Q: An arginine juts from a helix of the target, an ApaG domain from unclassified Verrucomicrobiota, beside a surface of strands and loops. A 75-residue minibinder is modelled against that site.

Target: MPQKPQLLPGFTATLDRLVYDPERGAHLEKPHLFIYFITIHNKSDQALTVKGRKWVVREANGEVMILEGEGVVGSFPHLKPGEKFSYNSCHTTHGAAIAEGSYLGLTDLGEAVIAPIHSFELVPE

Starting binder: MKRELFNKAKKGTKAVVFVDGIKYQFKLSDAPLYRDPDEGMPYIKRSEFERLLKAGLLVKAKNVQDLPVVELEED

Modelled complex:
């Protein structure tokens, strides 16, 4: 039975750092490269496993890219209460954009939970 | 120097490293990576990068969306 994920107080994700790196983006079709560093926090009283992530990247020109995948960096972190998982990845864009992301989790009791990250701007400078 | 093992990563999971202006992707299962948990970006040693290059296990990346970025570290 598909479950609609629910917010779980204390299961959150934060953007720790965003780096614009046009040299690393050079010669790509989308040349504006942004390296993002995110920490997924479990400050709840429930153990949970991070099962996936979803990104929506909305360009100022109206283009929308949707990315979904299982796990995070190929992993399924199991986070006991108080634990966290940090990682980096990147987005590329044609121009200015807004990134919206969320992480899907499953508690040890089988409840589907979601941790949205506060949206952030991808601005070439 | 601390080693971070990605040996539990889903098979086929890739990362990207930028060397001399070239973007190379490779499977996480093909090389050991290192990272302190609180420092963020993992790294591959130059000797391992050179081994992957010689073995034909690096692919020039056309699309790096949502790939972890890895630094190249001197031995």
């Amino acid at each position: 039975m598909p479950q609609k994920p629910q917010l779980l107080p204390g299961f959150t994700a934060t953007l720790d750092r965003l780096v614009y790196d046009p040299e690393r983006g050079a010669h790509l079709e989308k040349p504006h490269l942004f390296i993002y560093f995110i920490t997924i926090h479990n400050k709840s009283d429930q153990a949970l496993t991070v099962k996936g992530r979803k990104w929506v990247v909305r360009e100022a020109n109206g283009e929308v890219m949707i990315l979904e995948g299982e796990g995070v960096v190929g992993s399924f972190p199991h986070l006991k209460p108080g634990e966290k998982f940090s990682y980096n990845s990147c987005h590329t864009t044609h121009g200015a954009a807004i990134a919206e992301g969320s992480y899907l989790g499953l508690t040890d009791l089988g409840e589907a939970v979601i941790a949205p990250i506060h949206s952030f701007e991808l601005v070439p400078e | 120097m601390k080693r971070e093992l990605f040996n539990k990563a889903k098979k086929g999971t890739k990362a990207v490293v930028f060397v001399d202006g070239i973007k190379y992707q490779f499977k996480l299962s093909d090389a050991p990576l290192y990272r302190d948990p609180d420092e963020g970006m993992p790294y591959i040693k130059r000797s391992e990068f050179e081994r992957l290059l010689k073995a034909g296990l690096l692919v020039k990346a056309k699309n790096v969306q949502d790939l972890p970025v890895v630094e190249l570290e001197e031995d």

What evidence do we have for judging swaps in the binder?

A: Every structure and binding outcome here comes from computation, not measurement. I'll mark target residues as such; all others are the binder's.

Q: The first trial swaps K to N at position 8, K to A at position 23 and L to M at position 28. What happens?

A: A large predicted gain makes this the current lead. A23 gives up the lysine's hydrogen bonds to the backbone of target R24 and A26. Meanwhile, backbone hydrogen bonds form from G40 to target N88 and from K62 to target E29, and V64 meets target L28. Removing the long lysine may let the binder settle, though no swap is isolated.

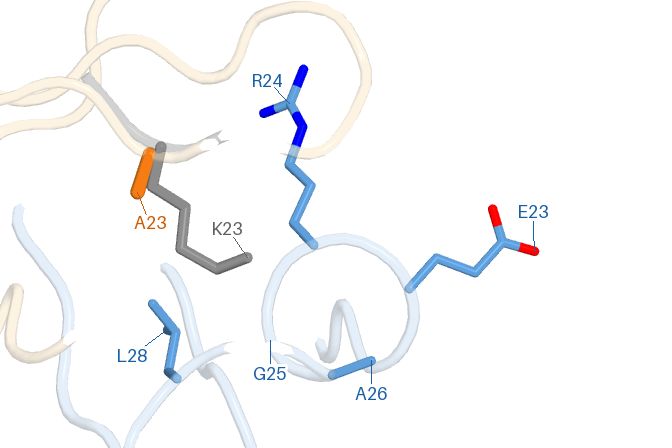
K to A at position 23 near target R24, A26 and L28, with the old side chain gray, the new one orange and target residues blue. The close-ups each come from a single predicted structure, whose polar contacts are dashed; the text follows the consensus of the predictions, so the two can differ.

Q: What about D to Q at position 66, V to N at position 69 and E to W at position 71?

A: Computed binding goes down sharply. The salt bridges from D66 to target R53 and from E71 to target R24 vanish, and N69 loses the valine's contact with target C90. Neutral side chains still reach both arginines but probably complement them less well.

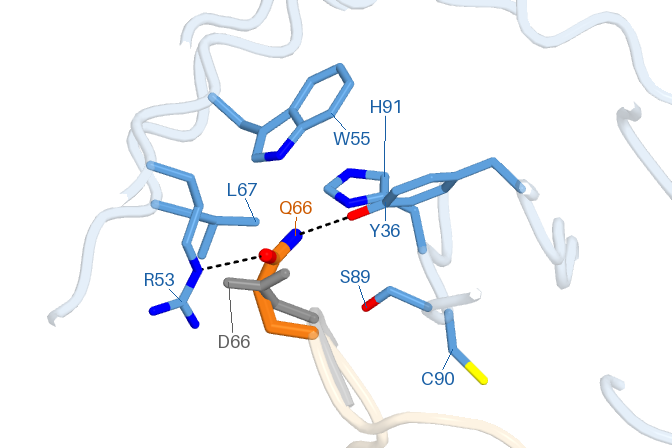
D to Q at position 66, beside target Y36, R53 and S89.

Q: And D to R at position 66 alone?

A: It is predicted to bind worse. The backbone bonds at 66 survive, but the bridge to target R53 and the side-chain hydrogen bonds to target Y36 and S89 go. A positive charge beside the target's arginine is probably unwelcome.

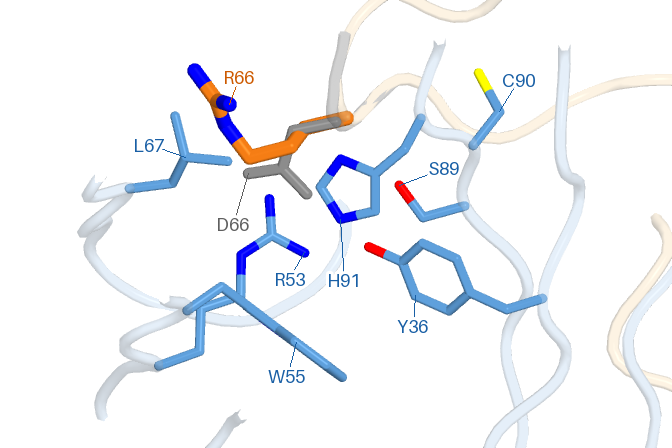
D to R at position 66, beside target Y36, R53 and S89.

Q: Next come A to Y at position 23, E to N at position 39 and Q to N at position 65.

A: That is a large predicted loss. Y23 lies against target R24, L28 and L33, while F18 loses target L33, suggesting that the tyrosine crowds it. The shorter N65 also loses contact with target L67 and its hydrogen bond to target H91.

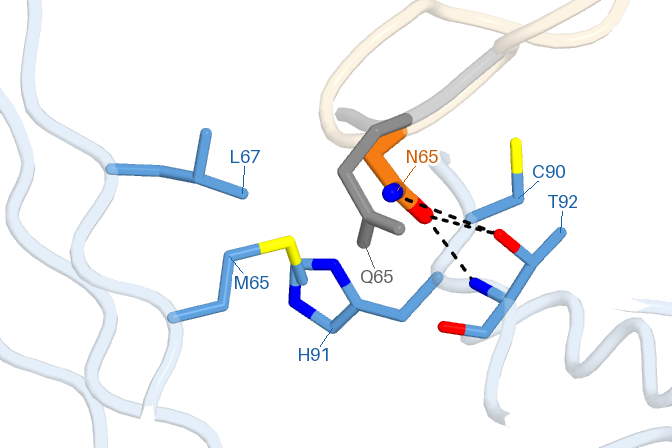
Q to N at position 65, with target M65, H91 and T92.

Q: How do F to L at position 18, D to S at position 38 and L to F at position 67 fare?

A: The design is predicted to bind far worse. L18 still touches target R24 and L33, but S38 loses a faint contact with target K84 and S86. Backbone bonds from position 67 to target C90 and from G40 to target N88 also disappear. The responsible swap is unclear.

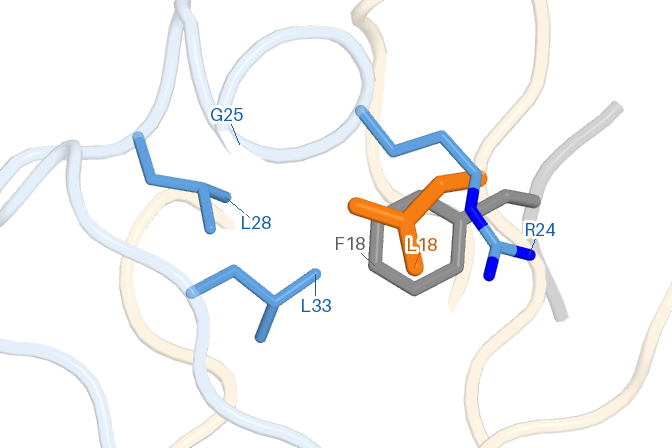
F to L at position 18, with target R24, L28 and L33.

Q: What follows from F to N at position 6, N to Y at position 8 and F to D at position 18?

A: Computed binding falls steeply. Position 6 lets go of target V73, and position 18 of target L33. Small polar groups probably cannot cover those hydrophobic side chains as the rings do.

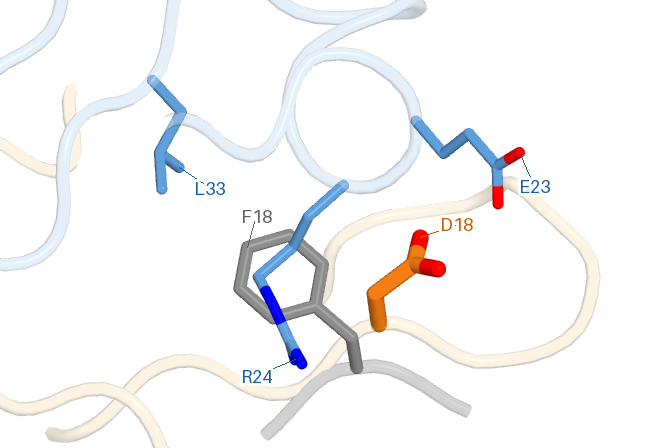
F to D at position 18, near target R24 and L33.

Q: Now take F to V at position 18, M to F at position 41 and E to K at position 71.

A: The predicted loss is large. F41 adds contacts with target V19 and I35, but V18 falls short of target L33, and the charge reversal at 71 removes the bridge to target R24. Extra hydrophobic contact apparently fails to compensate.

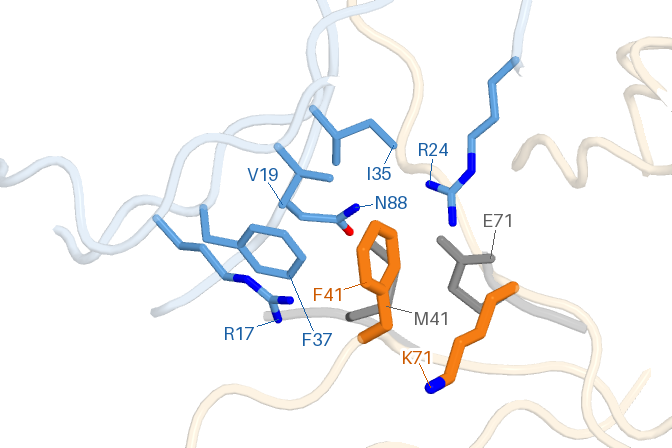
M to F at position 41 and E to K at position 71 near target R24, I35 and F37, with the old binder laid onto the new pose.

Q: What of K to R at position 10, A to S at position 61 and L to M at position 67?

A: Computed binding is about level, so the current lead stays. R10 preserves the positive charge and the salt bridge to target E70, and also reaches target F76. D66 loses hydrogen bonds to target Y36 and S89 but keeps its bridge, hinting that its charge matters more.

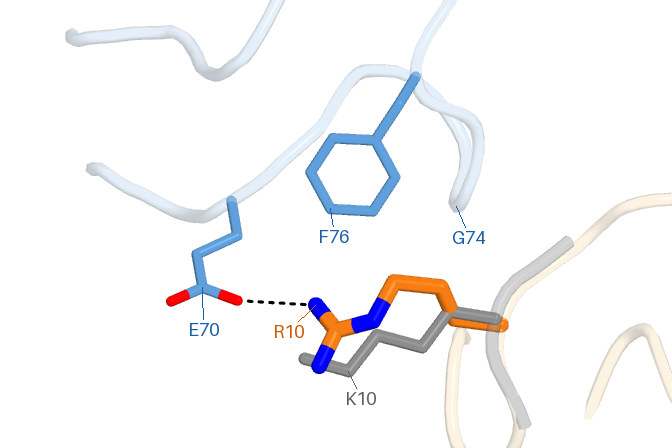
K to R at position 10, with target E70, G74 and F76.

Q: And A to K at position 9, F to L at position 18 and E to A at position 71?

A: Together they bring a large predicted loss. K9 rests against target G74 and L18 retains the ring's partners, but alanine cannot pair with target R24. That missing bridge is a likely cause, though leucine may also fit less well.

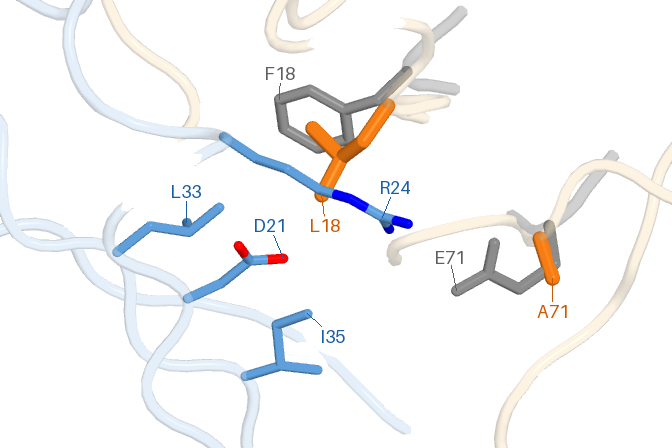
F to L at position 18 and E to A at position 71, near target R24 and L33.

Q: What does N to K at position 8 do by itself?

A: Predicted binding hardly moves, and N8 stays. Either residue only grazes target G74 and S75. Since this restores the starting lysine, the first trial's gain probably comes from position 23, position 28 or both.

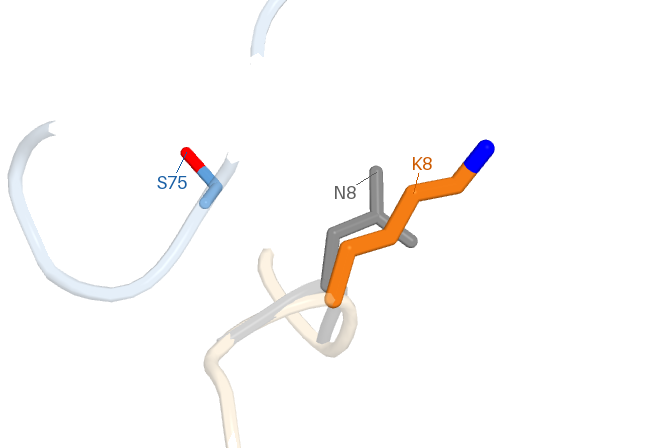
N to K at position 8, beside target S75.

Q: How about F to M at position 18, K to Y at position 62 and E to K at position 71?

A: Computed binding drops a long way. The binder shifts, and neither M18 nor K71 holds a lasting contact, so both release target R24. Y62 leans on target L28 but lacks the backbone bond to target E29.

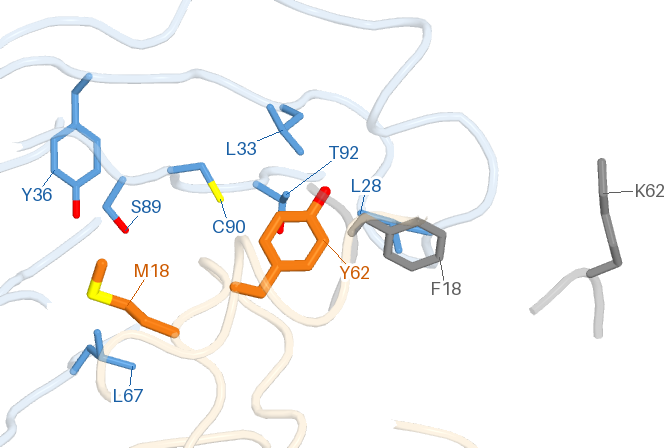
K to Y at position 62 and F to M at position 18 near target L28 and L33, with the old binder laid onto the new pose.

Q: Then come F to R at position 6, F to E at position 18 and V to M at position 64.

A: This version is predicted to bind much worse. The charged replacements lose target V73 at position 6 and target L33 at position 18. The longer M64 reaches target L33, but seemingly cannot make up for the missing rings.

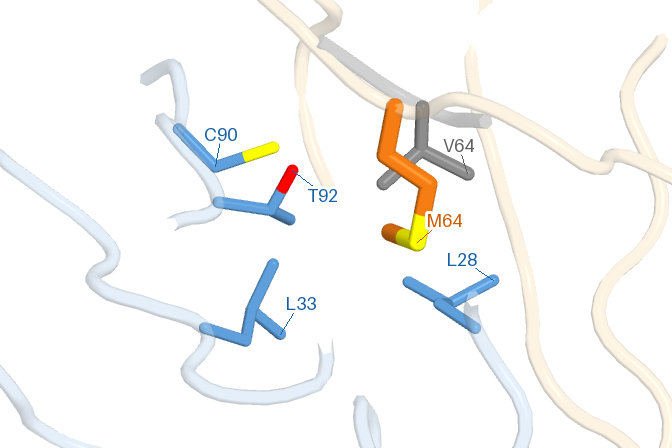
V to M at position 64, with target L28, L33 and C90.

Q: What happens with D to E at position 38, M to Q at position 41 and A to S at position 61?

A: Computed binding goes up, and all three swaps enter the current lead. E38, a carbon longer than aspartate, forms a salt bridge with target K84. Q41 stays against target F37 while its amide hydrogen-bonds to target N88. S61 only brushes target L28, so the other swaps are likelier contributors, though neither is tested alone.

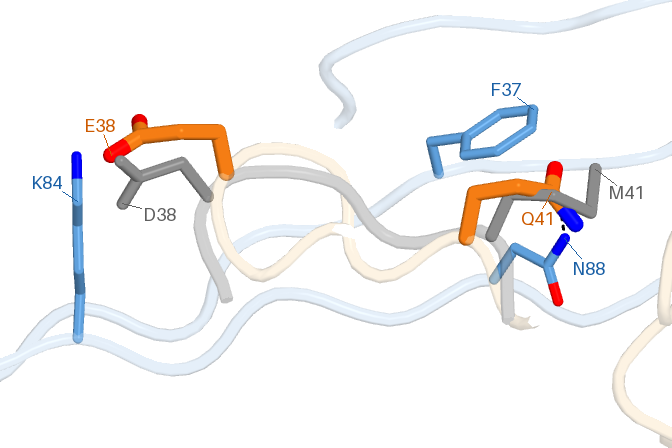
M to Q at position 41 and D to E at position 38, with target F37, K84 and N88.

Q: And F to Y at position 18, L to S at position 67 and V to Q at position 69?

A: A large predicted loss results. Y18 keeps target R24 but loses target L28 and L33, perhaps because its hydroxyl suits those leucines poorly. S67 drops the backbone bond to target C90. Q69 keeps the valine's partners, although it places a polar group by hydrophobic target I35.

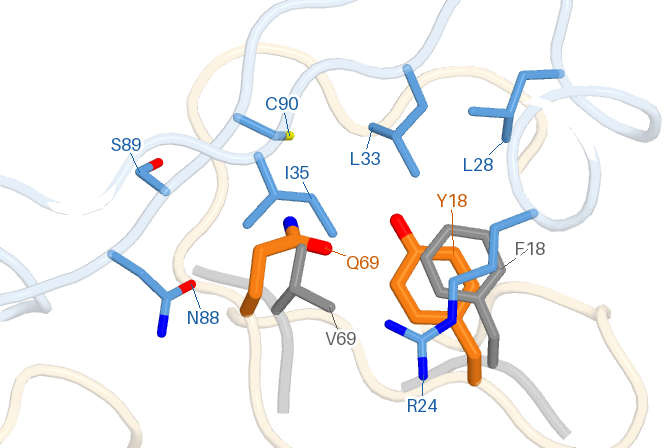
V to Q at position 69 and F to Y at position 18, near target R24, L33, I35 and C90.

Q: Consider M to Q at position 28, R to Y at position 35 and E to D at position 71.

A: Computed binding goes far down. Local contacts explain little: Y35 still bonds to the backbone of target S86, D71 still pairs with target R24, and Q28 loses only a glancing touch on target V73. The damage may be indirect, since the bridges from K10 to target E70 and from E38 to target K84 break.

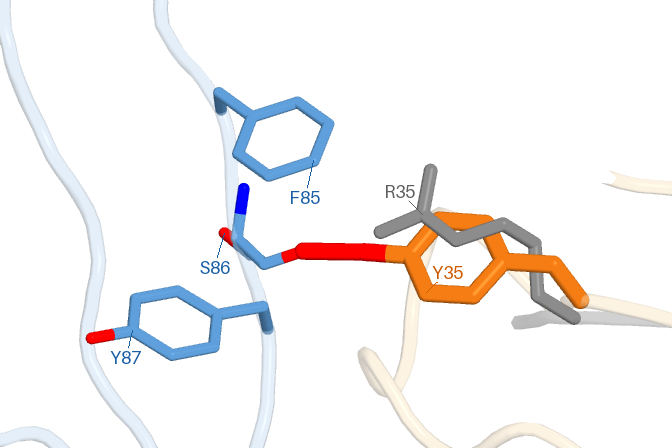
R to Y at position 35, with target F85, S86 and Y87.

Q: What about R to K at position 51, Q to E at position 65 and L to R at position 67?

A: Predicted binding is essentially unchanged, and the swaps are not kept. Position 51 makes no lasting contact, and E65, shaped like glutamine, retains hydrogen bonds to target H91 and T92. R67 loses the backbone bond to target C90, so that bond alone probably doesn't explain the earlier losses.

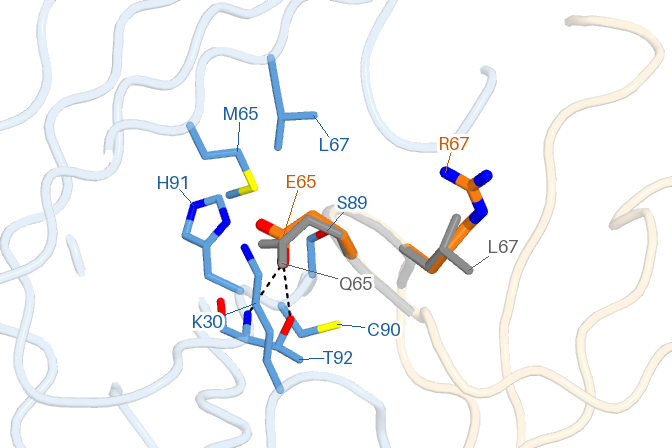
Q to E at position 65 and L to R at position 67, near target C90, H91 and T92.

Q: How does K to H at position 62 fare?

A: It is predicted to bind about equally, leaving the current lead in place. Histidine trades contact with target L28 for a hydrogen bond to the backbone of target H27. The bond to target E29 persists, as it uses only backbone atoms.

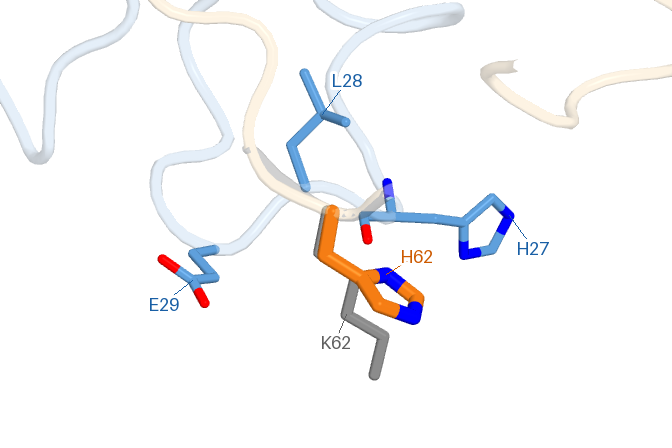
K to H at position 62, with target H27, L28 and E29.

Q: And P to F at position 42?

A: That gives a predicted gain and is carried forward. Proline merely skims target N88, whereas phenylalanine nestles against target V73 and Y87. F6 also gains target S75 and F85. Covering this largely hydrophobic patch plausibly outweighs the loss of Q41's hydrogen bond to target N88.

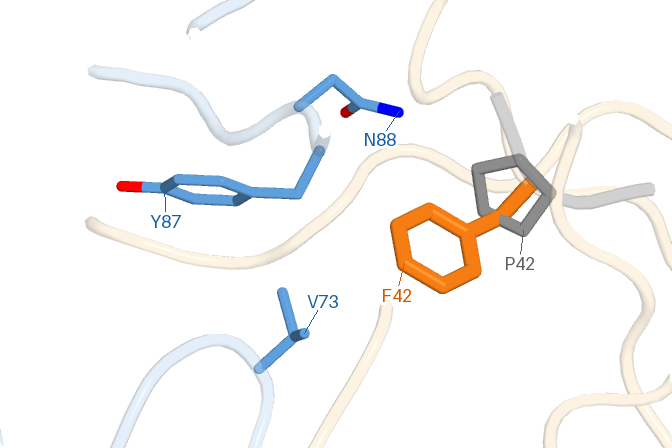
P to F at position 42, with target V73, Y87 and N88.

Q: Which design comes out best overall?

A: That last one, which has a confidently modelled interface and is predicted to bind far better than the start. It carries N8, A23, M28, E38, Q41, F42 and S61.

Final binder: MKRELFNNAKKGTKAVVFVDGIAYQFKMSDAPLYRDPEEGQFYIKRSEFERLLKAGLLVKSKNVQDLPVVELEED

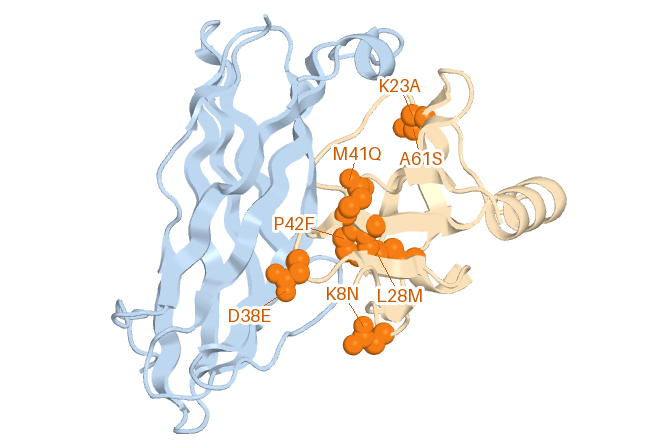
The final complex, with the target pale blue, the binder pale orange and side chains that differ from the start as orange spheres.

Q: So what does this target want from a binder?

A: The predictions favor complementary charges: D66 for target R53, E71 for target R24, E38 for target K84, and lysine or arginine at 10 for target E70. They also favor phenylalanines, at 18 against target R24, L28 and L33, and at 6 and 42 around target V73. The loop from 64 to 69 follows the target strand from N88 to T92, with valines at both ends and glutamine or glutamate at 65. A small residue seems to suit 23, while 8, 51, 62 and 67 tolerate some change.

They argue against arginine at 66 and, less directly, against bulk at 23, polar residues at 6 or 69, and replacing F18 or E71. Those latter warnings come only from combined swaps, so the clearest advice from the predictions is to keep the aspartate at 66 and put a phenylalanine at 42.